User: An aspartate on a loop near the N-terminus of a bacterial BRCT domain faces both chains of an antibody Fv. How do they hold it?
The target sequence: MKDSYLVSDIFDNLSFVFTGSLEKLKRNDAKNIVELNGGRVSSSVSKNTSFLVAGSSAGSKLKKAQELGVKVITEFDFLKMIENE
The starting Fv: VH: DVQLVESGGGLVQPGGSRKLSCAASGFTFDDHAMHWVRQAPEMGLEWVAYISGSGSYTYYGDTVKGRFTISRDNPKNTLFLQMTSLRSEDTAMYYCARLDYTPTTLIIAFAYWGQGTSVTVSS VL: NIMLTQSPSSLAVSAGERVTMSCKSTQSLLYSYNNKNLLAWYQQKPGQSPKLLIYWASTRDSGVPDRFTGSGSGTDFTLTINSVQPEDLAVYYCHQKLRLSTFGGGTKLEIK

Advisor: That aspartate, D9, hydrogen-bonds to VH H35 and forms a salt bridge with VL K97. Nearby, VH D31 pairs with the target's R40, while VL Y31 and VL Y33 rest on its helical M81. All structures and binding effects here are computed, not measured. Numbering is sequential along each chain, and residues without VH or VL are the target's. Each variant is compared with the parent, the best design so far.

User: Does G to W at VH position 53 leave binding intact?

Advisor: Yes, and it is predicted to improve it. The CDR-H2 glycine has no steady contact, whereas tryptophan lies against R40 and hydrogen-bonds to the G39 backbone. A broad aromatic ring suits arginine's flat, charged end, which probably helps. VH D30 also gains a backbone hydrogen bond to R40. This variant becomes the parent.

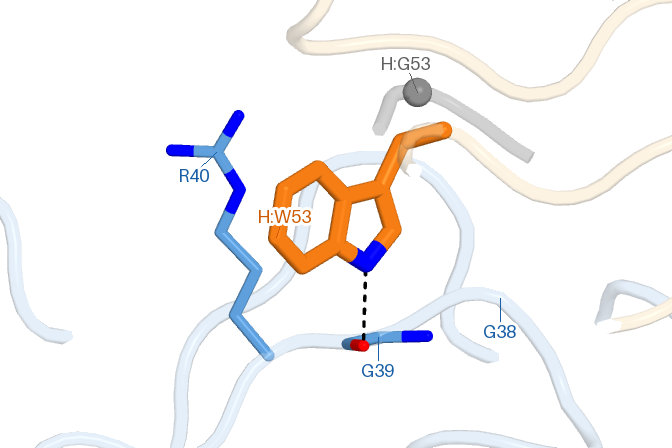
VH G to W at position 53 beside G38, G39 and R40, with the old side chain gray, the new one orange and target residues blue. The close-ups each come from a single predicted structure, whose polar contacts are dashed; the text follows the consensus of the predictions, so the two can differ.

User: Assess whether H to S at VH position 35, with Y to H at VL position 31, is likely to gain or lose affinity.

Advisor: Likely to lose a great deal, and no reliable pose emerges. In the parent, VH H35 bonds to D9, while VL Y31 touches L6 and M81 and bonds to the M81 backbone. The shorter replacements may not reach those partners, but either could be responsible.

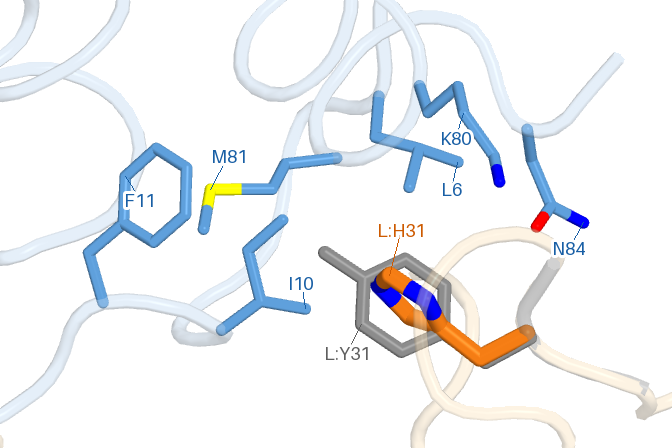
VL Y to H at position 31, overlaid on the parent's pose, near L6, I10 and M81.

User: After L to H at VH position 106 and Y to M at VL position 33, does binding go down?

Advisor: Yes, predicted binding falls sharply. VH L106 normally meets L14 and VL Y33 meets M81, both nonpolar contacts. Polar histidine may suit L14 poorly, but the variant cannot be placed with confidence, and the mutations' effects cannot be separated.

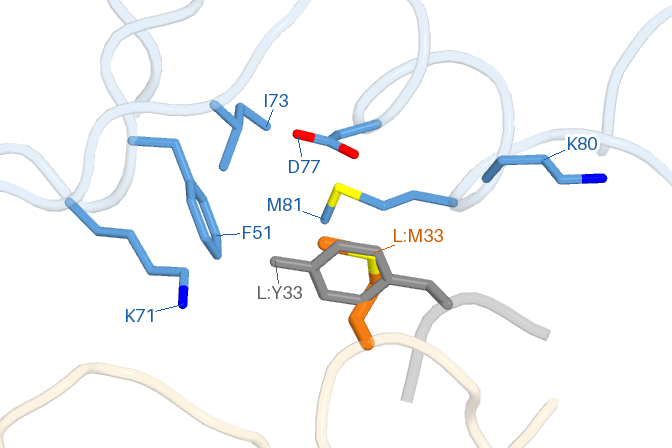
VL Y to M at position 33, with D77, K80 and M81.

User: How does Y to G at VH position 57 look for binding?

Advisor: Poor; modelled binding deteriorates. The CDR-H2 tyrosine lies across E35 and L36 on a target helix, and glycine leaves nothing to cover them. The hydrogen bond from VH Y101 to N13 also disappears.

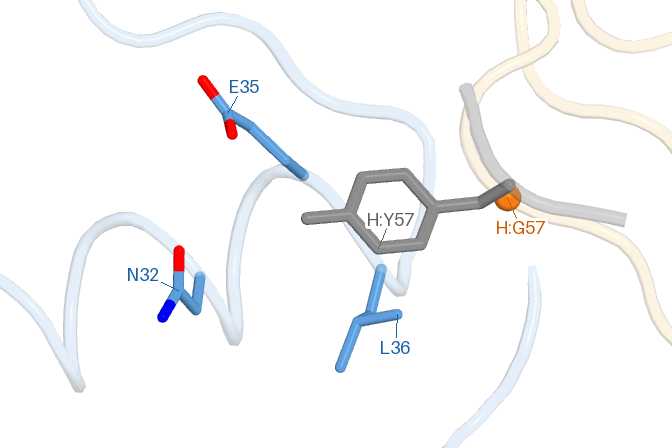
VH Y to G at position 57, facing N32, E35 and L36.

User: What is your verdict on Y to D at that same position: a help, a hindrance or neither?

Advisor: A severe predicted hindrance, with no dependable pose. Aspartate gives up the ring, as glycine does, and would also put negative charge near E35. Repulsion on top of lost packing could explain the larger setback.

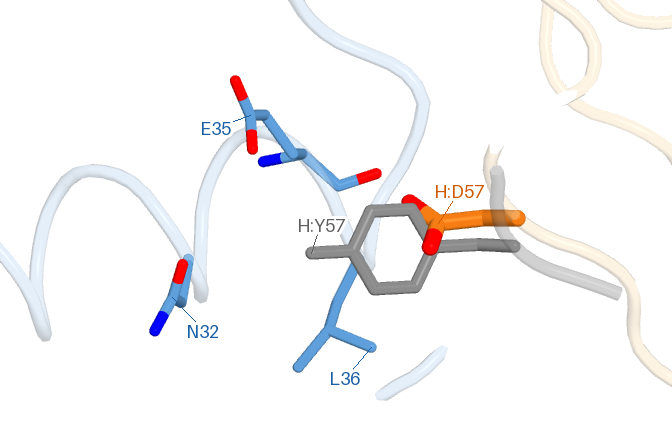
VH Y to D at position 57, overlaid on the parent's pose, beside N32, E35 and L36.

User: Does binding survive Y to N at VH position 101 with T to D at VH position 102?

Advisor: Yes, and the prediction improves. In CDR-H3, VH Y101 leans on N13 and hydrogen-bonds to it; asparagine instead bonds to the backbone of I10 and D12. A small amide seems well suited to this loop's exposed backbone. VH position 102 goes from no steady contact to grazing L14. Neither mutation is isolated, and both enter the parent.

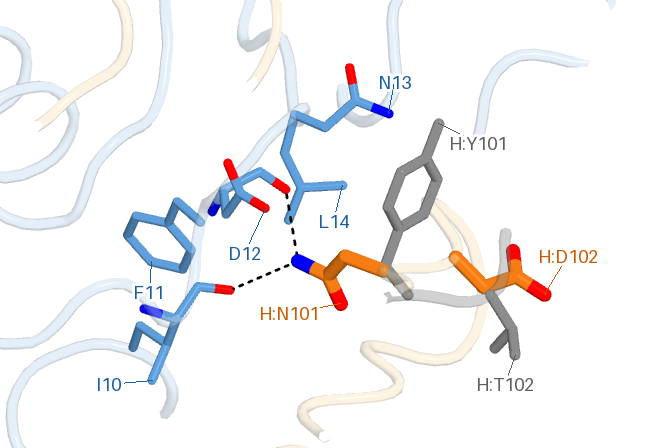
VH Y to N at position 101 and T to D at position 102, along the loop from I10 to L14.

User: Is affinity likely to rise or fall with S to K at VL position 32 and R to Q at VL position 99?

Advisor: Likely to rise substantially. The CDR-L1 serine hydrogen-bonds to N84 and the K80 backbone. Lysine instead lies along K80 and E85, forms a salt bridge with E83 and bonds to the E85 backbone, a plausible match for the acidic C-terminal tail. VL position 99 only brushes the target, at L6 and S8 before and S8 and N84 after. The contacts point toward the lysine, but credit belongs to the pair, and both carry forward.

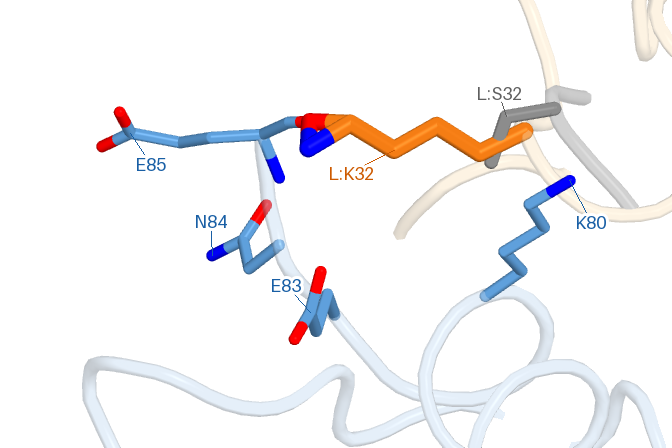
VL S to K at position 32, with K80, E83, N84 and E85.

User: With A to S at VH position 33 and L to G at VH position 99, does binding drop?

Advisor: Yes, steeply, by prediction. Serine keeps alanine's backbone hydrogen bond to D12, but glycine scarcely reaches D12, which leucine rests against. The salt bridge from VL K32 to E83 goes too. A cavity or a looser CDR-H3 may be the cause, though the serine could contribute.

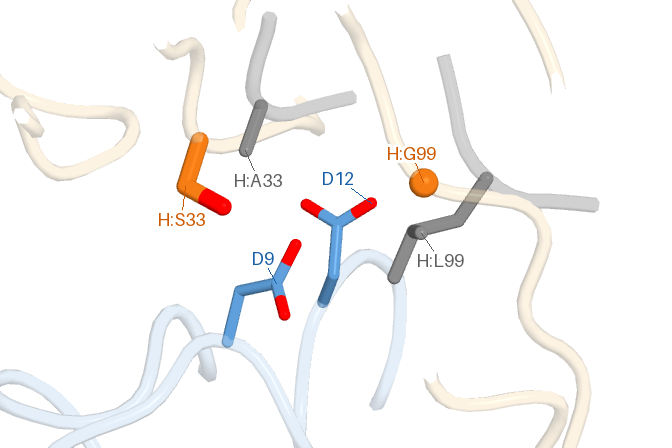
VH A to S at position 33 and L to G at position 99, near D9 and D12.

User: What is the outlook for S to T at VH position 52?

Advisor: Unremarkable, with predicted binding about unchanged. Serine has no steady partner, while threonine touches G38, and VH Y50 gains a bond to the S8 backbone. The extra methyl seems to fit without adding much, so the parent stays.

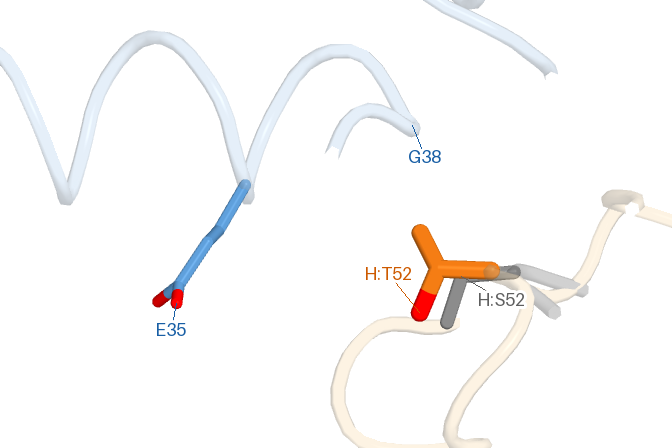
VH S to T at position 52, beside E35 and G38.

User: Is L to R at VL position 100 a help, a hindrance or neither?

Advisor: A hindrance in the model. The CDR-L3 leucine lightly touches V7 and S8; arginine grazes only V7 and finds no acidic partner. VL K32 also slips off K80, though new hydrogen bonds form elsewhere. These modest shifts do not clearly explain the loss.

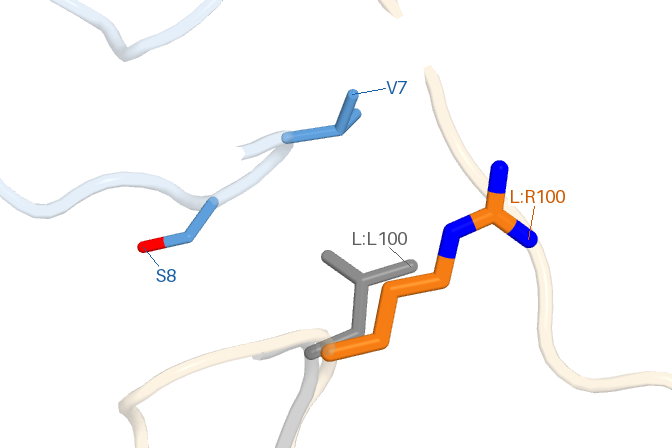
VL L to R at position 100, next to V7 and S8.

User: Do T to D at VH position 104 and Y to F at VL position 33 leave binding intact?

Advisor: Yes, essentially untouched in the prediction. Aspartate forms a salt bridge with K71 where threonine has no steady contact. Phenylalanine keeps tyrosine's packing on D77, K80 and M81 and adds a backbone bond to K80. However, VH L106 leaves L14, so gains and losses may cancel. Neither mutation is kept.

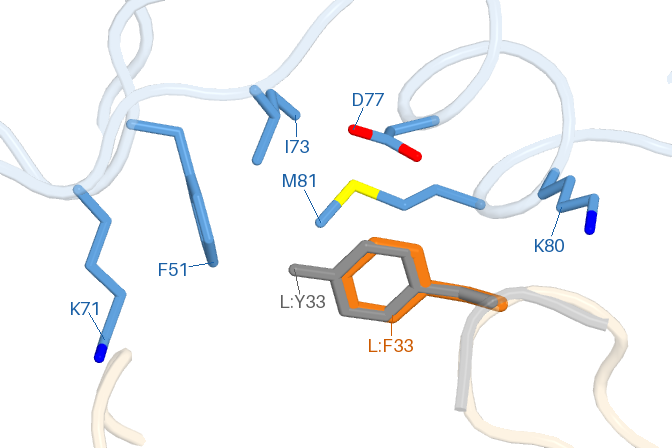
VL Y to F at position 33, among K71, D77, K80 and M81.

User: Assess Y to L at VH position 59 together with Y to M at VL position 33.

Advisor: Likely to lose affinity. Leucine still touches V7 but cannot make tyrosine's hydrogen bond to the L36 backbone. Methionine retains K80 and M81 but loses D77, and VH N101 lets go of the I10 backbone. Either missing tyrosine could matter. Since this variant still docks, methionine alone need not abolish the pose.

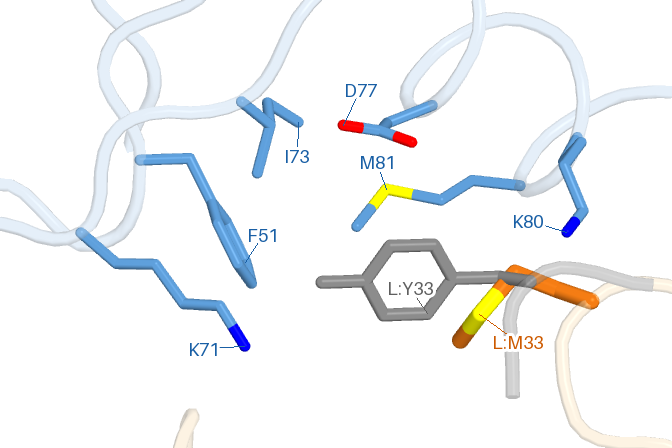
VL Y to M at position 33, alongside D77, K80 and M81.

User: Does binding weaken after I to T at VH position 108 and Y to F at VL position 33?

Advisor: Yes, it is expected to weaken. Threonine still meets I10, but is smaller and more polar than isoleucine, probably a poorer match for that hydrophobic side chain. Phenylalanine keeps D77 and M81, while both it and VL K32 lose their packing against K80.

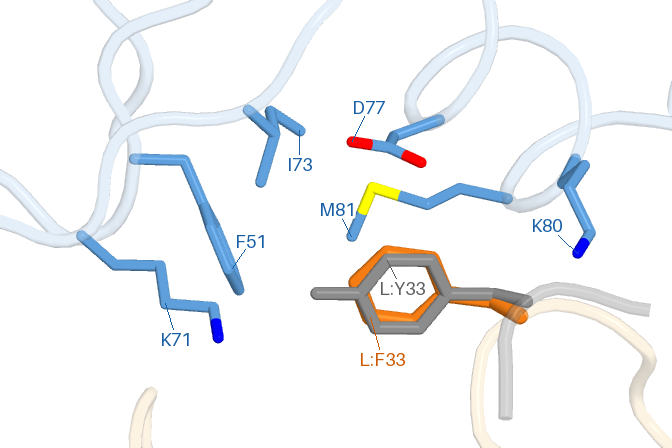
VL Y to F at position 33, near D77, K80 and M81.

User: How do P to I at VH position 103 and Y to F at VL position 31 look?

Advisor: Poor; computed binding declines. Proline sits on L14 and S50, whereas isoleucine shifts to S50 and F51. Phenylalanine preserves contact with I10 and M81 but lacks the hydroxyl that bonds to the M81 backbone. Losing that bond, the L14 contact or proline's rigidity could each cost something.

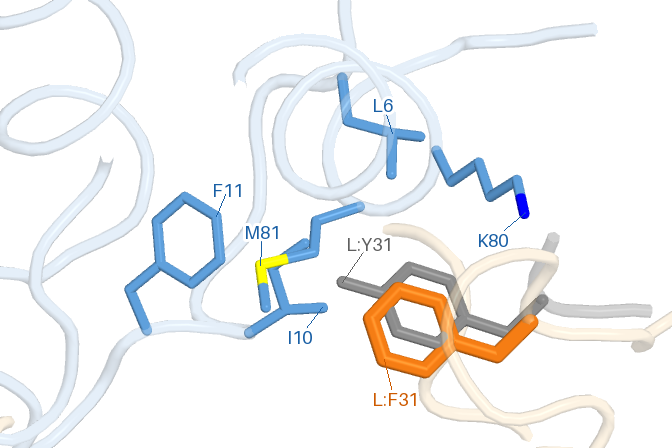
VL Y to F at position 31, with I10, K80 and M81.

User: And your verdict on Y to F at VL position 33 alone?

Advisor: Neither help nor hindrance, as predicted. Both rings cover D77, K80 and M81, so the hydroxyl appears dispensable. That suggests threonine at VH position 108 drives the loss in its pairing, and aspartate at VH position 104 adds little overall. The parent stands.

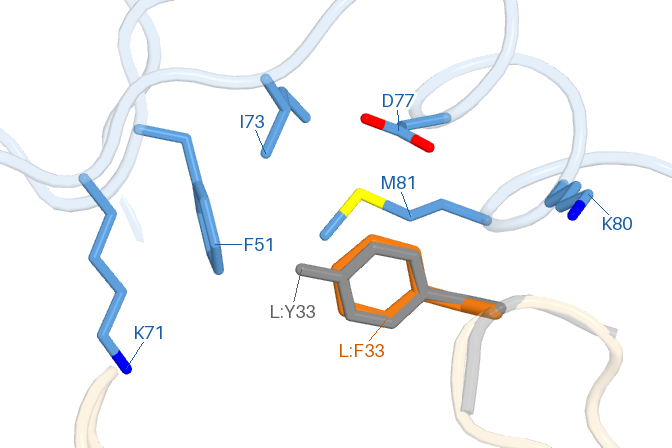
VL Y to F at position 33, against D77, K80 and M81.

User: Which design comes out best, and what does this target want?

Advisor: The best combines G to W at position 53, Y to N at position 101 and T to D at position 102 in VH with S to K at position 32 and R to Q at position 99 in VL. It is predicted to bind far better than the start, with a confidently modelled interface.
Its sequence: VH: DVQLVESGGGLVQPGGSRKLSCAASGFTFDDHAMHWVRQAPEMGLEWVAYISWSGSYTYYGDTVKGRFTISRDNPKNTLFLQMTSLRSEDTAMYYCARLDNDPTTLIIAFAYWGQGTSVTVSS VL: NIMLTQSPSSLAVSAGERVTMSCKSTQSLLYKYNNKNLLAWYQQKPGQSPKLLIYWASTRDSGVPDRFTGSGSGTDFTLTINSVQPEDLAVYYCHQKLQLSTFGGGTKLEIK

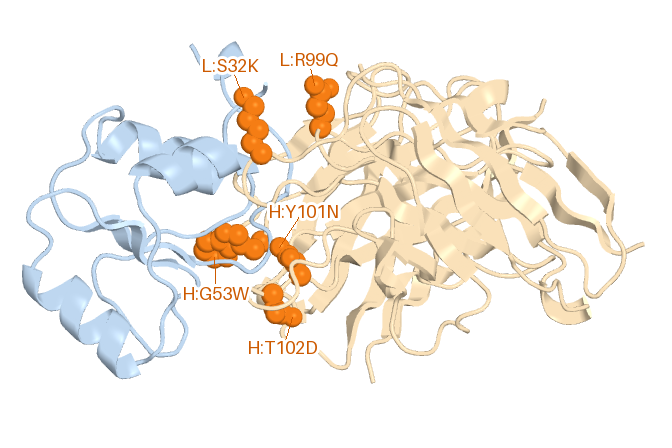
The whole final complex, with the target pale blue, the binder pale orange and side chains that differ from the start as orange spheres.

The predictions favor polar partners for the loop from D9 to N13: VH H35 and VL K97 at D9, and a small amide at VH position 101 for the backbone. Around these they favor nonpolar packing, with VH L99 on D12, VH I108 on I10, and VH P103 and VH L106 on L14. Several of these preferences rest on paired mutations and remain tentative.

On the flanks, they favor tryptophan at VH position 53 against R40, tyrosines at VH positions 57 and 59 by L36, and lysine at VL position 32 for the acidic tail. Over M81, VL position 31 does best with tyrosine, while VL position 33 accepts tyrosine or phenylalanine.

They argue against an acid facing E35, arginine at VL position 100, shrinking the packing side chains, and removing hydroxyls that bond to the target's backbone.